# Mutations in a minibinder against FlaF

The target was the flagellar biosynthesis regulator FlaF from Thiobacillus sp.

Target sequence: MSAQNSTGQARHRVHPYEGMISEVAQLDNIAIRLLKVQQQWNDPNRVSQLADVLAASREVWHGIQTALAENALAVPLEVQHNLLILSVYADGKISACEAEPSTEGVGSLAALTRTLAGSLKEWRVAA

Starting binder sequence: MSKEEMVEEMKEMIEEAEEKAKDKEKTKYIIPFLKFFFKLVKAGDEDDAEFFYYLFKRVYKSL

In silico complex, binder last:
Amino acid sequence: MSAQNSTGQARHRVHPYEGMISEVAQLDNIAIRLLKVQQQWNDPNRVSQLADVLAASREVWHGIQTALAENALAVPLEVQHNLLILSVYADGKISACEAEPSTEGVGSLAALTRTLAGSLKEWRVAA
Amino acid sequence: MSKEEMVEEMKEMIEEAEEKAKDKEKTKYIIPFLKFFFKLVKAGDEDDAEFFYYLFKRVYKSL
Repeated sequence: MSAQNSTGQARHRVHPYEGMISEVAQLDNIAIRLLKVQQQWNDPNRVSQLADVLAASREVWHGIQTALAENALAVPLEVQHNLLILSVYADGKISACEAEPSTEGVGSLAALTRTLAGSLKEWRVAA
Repeated sequence: MSKEEMVEEMKEMIEEAEEKAKDKEKTKYIIPFLKFFFKLVKAGDEDDAEFFYYLFKRVYKSL
């Protein structure tokens, strides 16, 4: 019998970096939302929409930090260290956008977010 | 150091890293991460560019 019976074992399709899959999808969504806020800067709902997406951004970065602390992402130690340093930088950018919203700051955060999502996807595919 | 100088140096370092990389794990993770910071340096303002350049150099040393 070469095939394993999957009764009660369907959960075995979960892989070590499963915790980052959700964060990558959220990073893509967040980048789109940030770009929309940037493009619609004079929208009456801008203040609430920006606050919502910044809160979501902070939660995703917290999830990334947790995944790194649990060693759930099988990447070299130097990549882990730089992701942690980047998370502190991202937190600072989020705080700056909260304190002094600007199209430039929101755009910078969107670029960071989108570029990280793309890099994480490349690492997963290459694995 | 100017942003243009940082970009030129980083481009050359990436090309060198791609030519010299023998370890599949480094090629799979490190080089794409170098390119990630290179994109951020090009997209960022001068203050952000210096920060990403610092992170780039840190990662490059791990090769």

All structures and binding effects were computed rather than measured, so experiments might disagree.

## Design 1: F37Y

Binder Phe37, in helix 2, grazed target Asn82. With tyrosine there, the design was predicted to bind worse than the starting binder, which remained the running best. No reliable pose emerged to explain why.

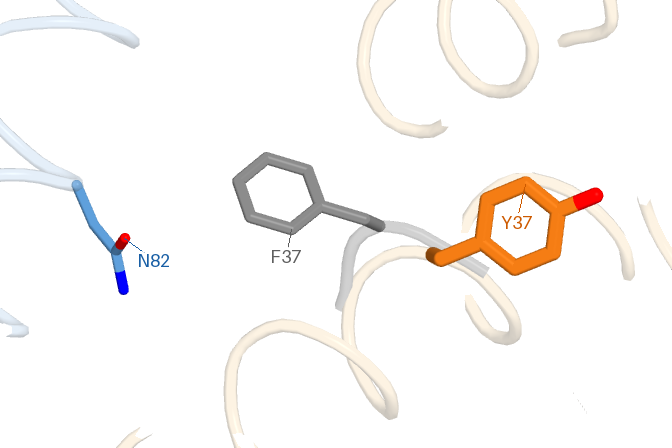
F37Y near target Asn82, with the old side chain gray, the new one orange and target residues blue. Only one of the repeated predictions is pictured each time, with dashes for its possible hydrogen bonds; the description keeps to bonds found in a majority of the models.

## Design 2: F51L and L55Y

In binder helix 3, Phe51 lay against target Ile85 and Tyr89, while Leu55 touched Ile85 and made a backbone hydrogen bond to target Asn82. Predicted affinity decreased with leucine at 51 and tyrosine at 55. The pose was uncertain, and neither mutation could be blamed individually.

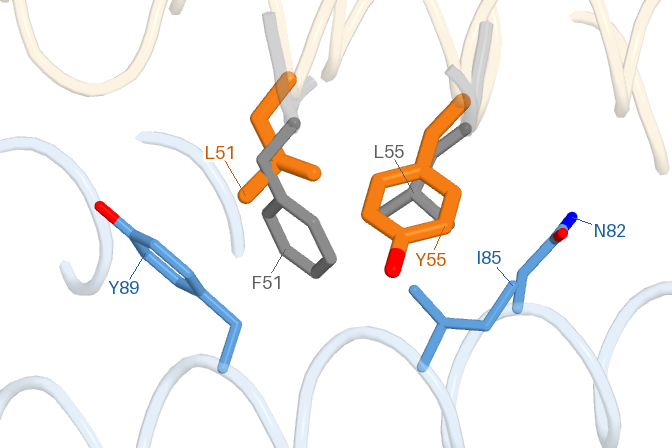
F51L and L55Y with target Asn82, Ile85 and Tyr89.

## Design 3: V59K

Binder Val59, in helix 3, rested on target Asn82. The lysine variant was predicted to bind far more tightly and became the running best. Lys59 formed a salt bridge with target Glu78, a plausible source of the gain, although the pose also shifted, bringing binder Phe52 onto target Leu86.

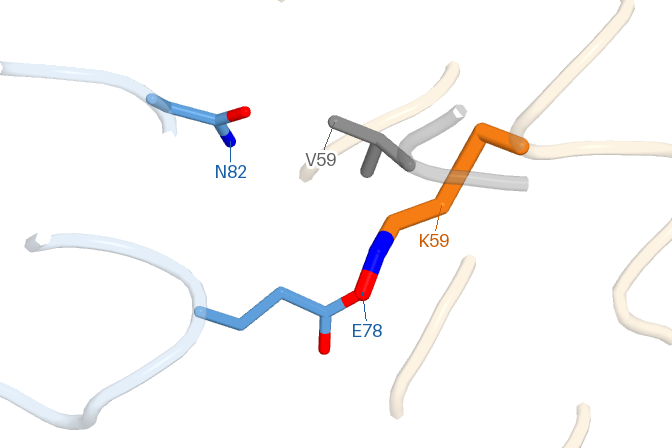
V59K with target Glu78 and Asn82.

## Design 4: D48W

Binder Asp48, in helix 3, hydrogen-bonded to target Tyr89 and Ser108 and formed a salt bridge with Lys93. With tryptophan, predicted affinity was far lower. The model could not place the binder reliably; a bulky, uncharged ring probably could not sustain that polar network.

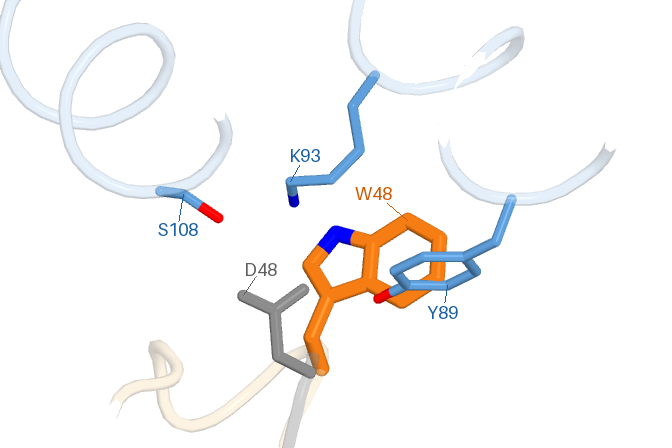
D48W, laid onto the earlier pose, with target Tyr89, Lys93 and Ser108.

## Design 5: D48N and F51Y

Asparagine replaced binder Asp48 in the same network, and tyrosine replaced Phe51 beside target Ile85 and Tyr89. The pair was predicted to bind more weakly. Asn48 hydrogen-bonded to target Tyr89 and Lys93 without a salt bridge, and Tyr51 lost Ile85. Either loss may have mattered.

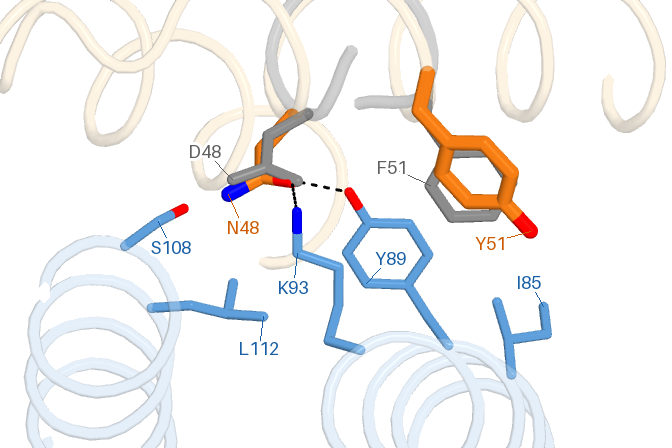
D48N and F51Y with target Ile85, Tyr89, Lys93 and Ser108.

## Design 6: F51Y and F52G

Binder Phe51 touched target Ile85 and Tyr89, and its neighbor Phe52 covered target Leu86, Tyr89 and Leu112. Changing them to tyrosine and glycine made binding less likely, by the model. Tyr51 again lost Ile85 and Gly52 made no lasting contact, suggesting poorer hydrophobic burial. Glycine also tends to destabilize helices.

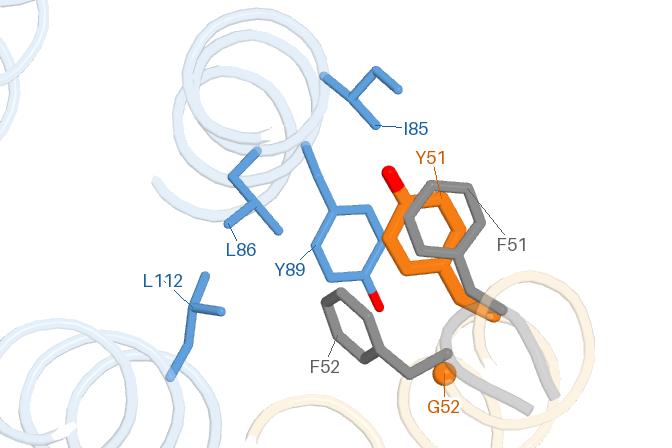
F51Y and F52G with target Ile85, Leu86, Tyr89 and Leu112.

## Design 7: G44Q and K59Q

Binder Gly44, in a loop, had no lasting target contact, while Lys59 paired with target Glu78. With glutamine at both positions, predicted affinity increased, and both mutations were carried forward. Gln44 hydrogen-bonded to the backbone and side chain of target Ser108, and Gln59 to target Asn82. Together these bonds apparently outweighed the lost salt bridge.

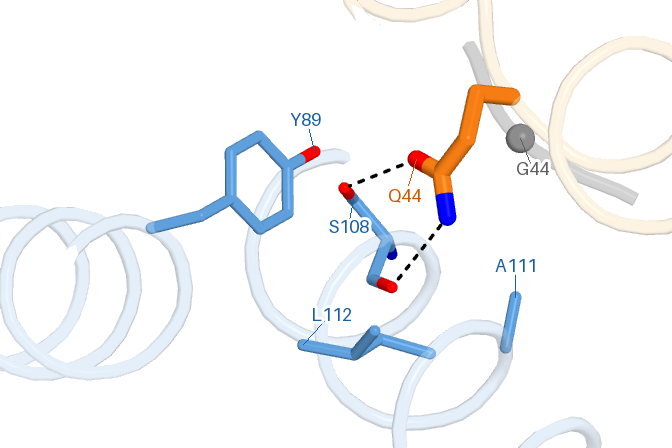
G44Q with target Tyr89, Ser108, Ala111 and Leu112.

## Design 8: F36Y

Binder Phe36, in helix 2, sat among target Leu86, Thr115, Leu116 and Ser119. The tyrosine variant was predicted to bind far worse. Tyr36 hydrogen-bonded to target Glu122 but left both leucines, suggesting that accommodating the hydroxyl drew the ring off its hydrophobic patch.

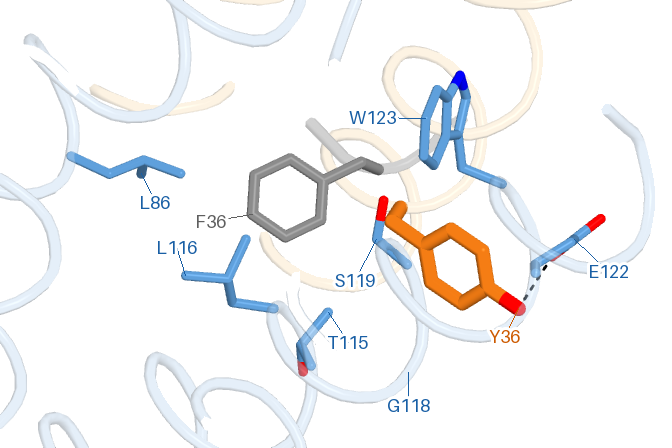
F36Y with target Leu86, Thr115, Leu116, Ser119 and Glu122.

## Design 9: F33I and K39H

In helix 2, binder Phe33 contacted target Val79, Asn82 and Trp123; binder Lys39 touched target Thr115 and formed a salt bridge with Glu122. Predicted affinity was lower with isoleucine and histidine in their places. Ile33 kept Val79 and Trp123, but His39 only brushed Thr115, so the missing charge pair may have contributed.

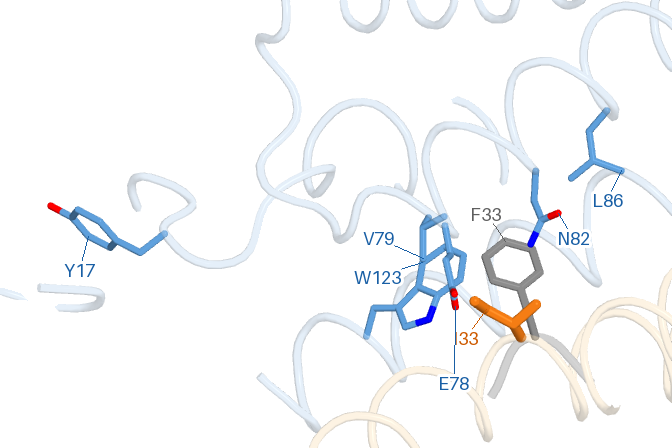
F33I with target Glu78, Val79, Asn82 and Trp123.

## Design 10: Q44V and D48W

Valine replaced binder Gln44, which bonded to target Ser108, and tryptophan replaced Asp48, which engaged target Tyr89 and Lys93. By the model, this design was far less likely to bind. It had no dependable pose, echoing D48W alone, and the valine's share remained unknown.

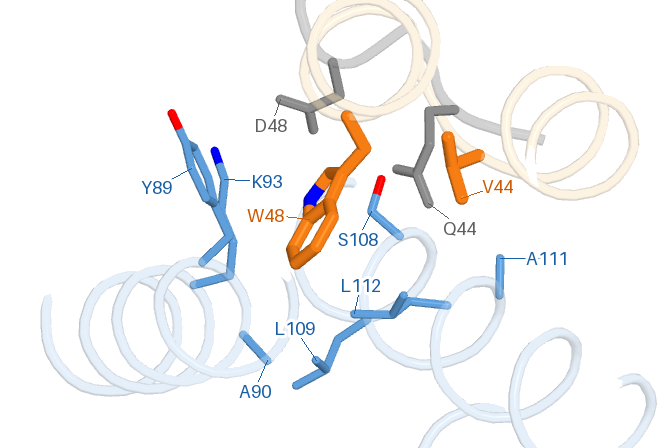
Q44V and D48W with target Tyr89, Lys93 and Ser108.

## Design 11: P32W

Binder Pro32, in helix 2, touched only target Trp123. The tryptophan design was predicted to bind better and became the running best. Trp32 spread across target Ser119, Leu120 and Trp123 and hydrogen-bonded to the Ser119 backbone. The indole probably buried more surface, and removing proline may have steadied the helix.

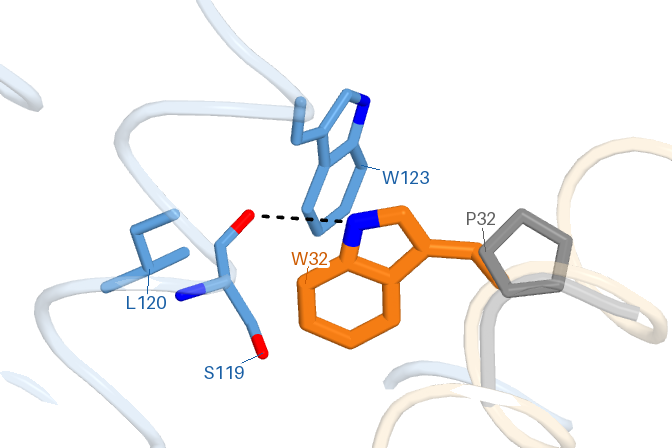
P32W with target Ser119, Leu120 and Trp123.

## Design 12: K39R

Binder Lys39, paired with target Glu122, became arginine. Predicted affinity was about the same, so lysine stayed. Arg39 preserved the salt bridge and added a hydrogen bond to target Ser119, suggesting that the charge counted for more than the extra bond.

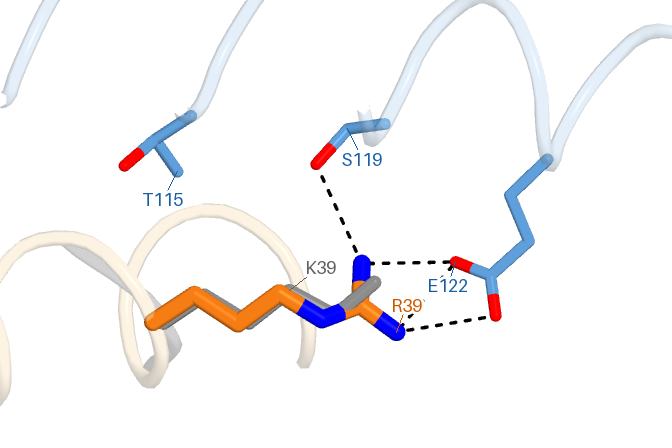
K39R with target Thr115, Ser119 and Glu122.

## Design 13: Q44F

Phenylalanine replaced binder Gln44, the hydrogen-bonding partner of target Ser108. The design was predicted to bind more weakly. Phe44 lay against target Tyr89, Ser108 and Leu112, but neither it nor binder Asp48 bonded to Ser108. Nonpolar contact seemed a poor substitute here.

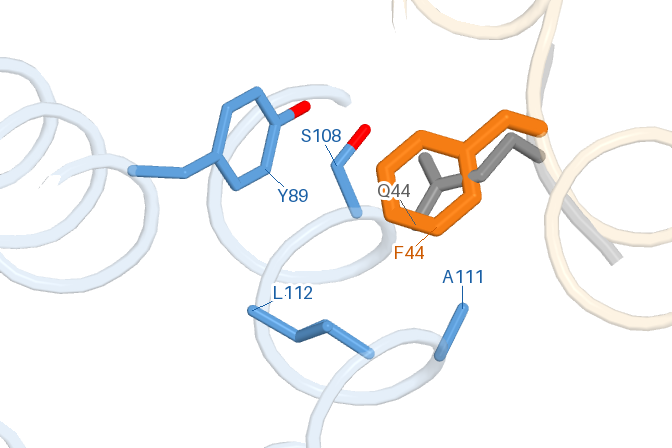
Q44F with target Tyr89, Ser108, Ala111 and Leu112.

## Design 14: F37Y

Binder Phe37 now lightly touched target Asn82 and Leu86. Tyrosine left predicted affinity essentially unchanged and was not kept. Tyr37 hydrogen-bonded to Asn82, perhaps only repaying the cost of removing its hydroxyl from water.

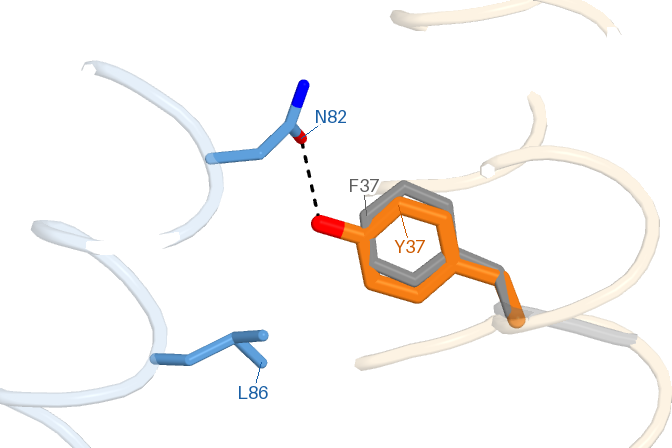
F37Y with target Asn82 and Leu86.

## Design 15: F36L

Leucine replaced binder Phe36 against target Leu86, Thr115, Leu116 and Ser119. The design was predicted to bind about equally well, and phenylalanine stayed. Leu36 retained Thr115 and Leu116. Set beside F36Y, this suggested that the site needed hydrophobicity more than aromaticity.

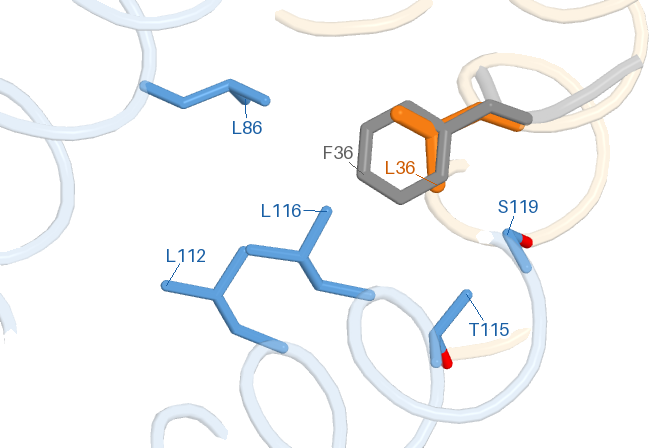
F36L with target Leu86, Thr115, Leu116 and Ser119.

## Design 16: K39Y

Binder Lys39, still paired with target Glu122, became tyrosine. Predicted affinity decreased. Tyr39 merely skimmed target Thr115, Ser119 and Glu122. Like the histidine and arginine designs, this pointed to a preference for positive charge.

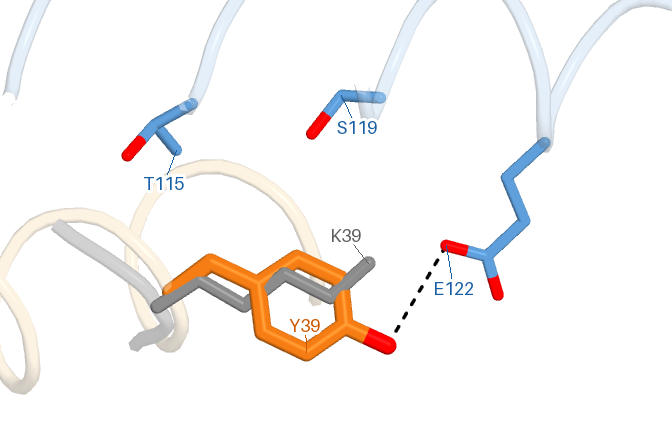
K39Y with target Thr115, Ser119 and Glu122.

## Design 17: A43P

Binder Ala43, ending helix 2, had marginal contact with target Ala111 and Thr115. The proline variant was predicted to bind worse. Pro43 settled against Ala111, and the contacts did not explain the decline; proline may have strained the helix end.

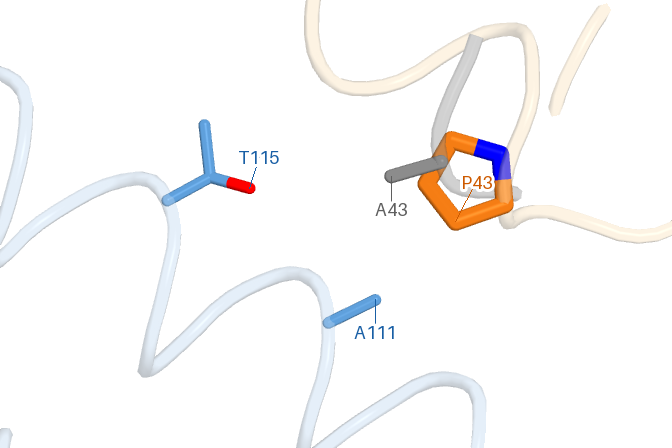
A43P with target Ala111 and Thr115.

## Design 18: F33S

Binder Phe33 leaned on target Val79 and Asn82. With serine, predicted affinity was higher, and the mutation was kept. Ser33 still touched Val79, which binder Trp32 now also reached, while binder Phe37 closed on Asn82. The smaller residue may have made room for these aromatic neighbors.

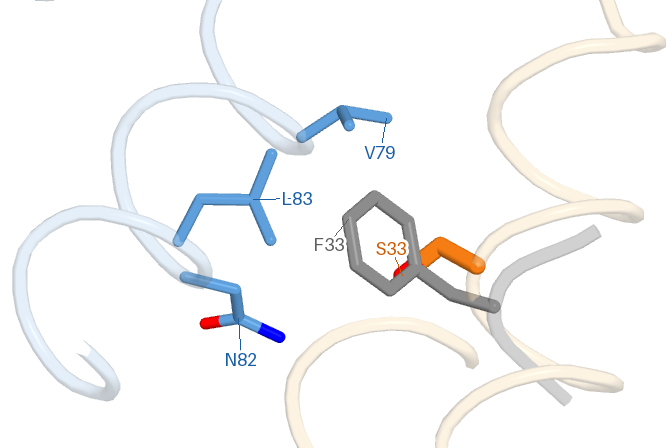
F33S with target Val79, Asn82 and Leu83.

## Design 19: F37Y

Binder Phe37 now rested against target Asn82 and Leu86. With tyrosine, the design was predicted to bind far more weakly. Binder Tyr37 and Ser33 hydrogen-bonded to Asn82, while binder Leu55 and Arg58 lost their bonds to it. The hydroxyl's cost apparently depended on its surroundings, since those losses were absent in design 14.

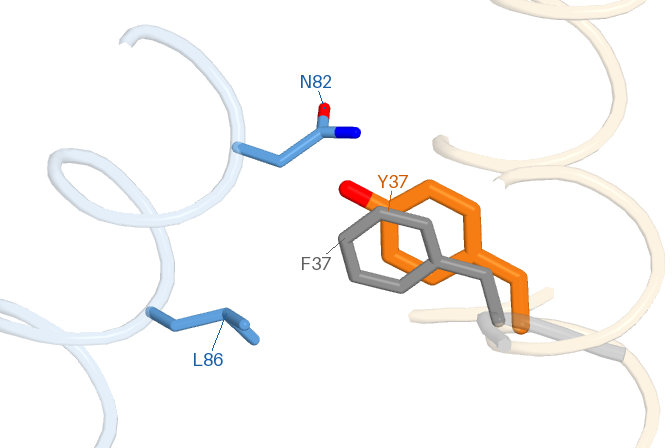
F37Y beside target Asn82 and Leu86.

## The overall best and what FlaF wants from a binder

Design 18 was the overall best. It carried P32W, F33S, G44Q and V59Q, and was predicted to bind far better than the starting binder.

Final sequence: MSKEEMVEEMKEMIEEAEEKAKDKEKTKYIIWSLKFFFKLVKAQDEDDAEFFYYLFKRQYKSL

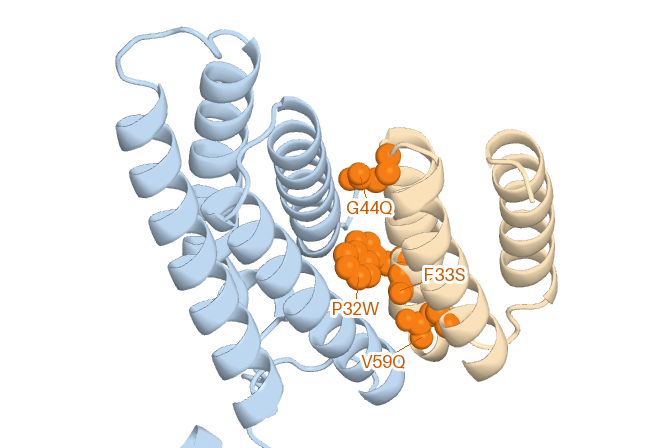
The final complex, with the target pale blue, the binder pale orange and side chains differing from the start as orange spheres.

The predictions favored a hydrophobic center on binder helices 2 and 3: tryptophan at 32 against target Leu120 and Trp123, phenylalanine or leucine at 36 against target Leu116, and phenylalanine at 37 against target Asn82 and Leu86. Beside Trp32, a small serine was preferred at 33. Binder Phe51 and Phe52 covered target Ile85, Leu86 and Tyr89, though they were changed only in double mutants.

Around this center, the predictions favored matched polar partners: lysine or arginine at 39 for target Glu122, glutamine at 44 for target Ser108, and aspartate at 48 for target Tyr89 and Lys93. Position 59 suited a long polar side chain, either lysine reaching target Glu78 or glutamine, introduced only alongside Gln44, reaching target Asn82.

The predictions argued against bulky aromatics at 39, 44 and 48, proline at 43, and tyrosine at 36 or 37, where a new hydrogen bond never brought a gain and sometimes came with the loss of existing contacts.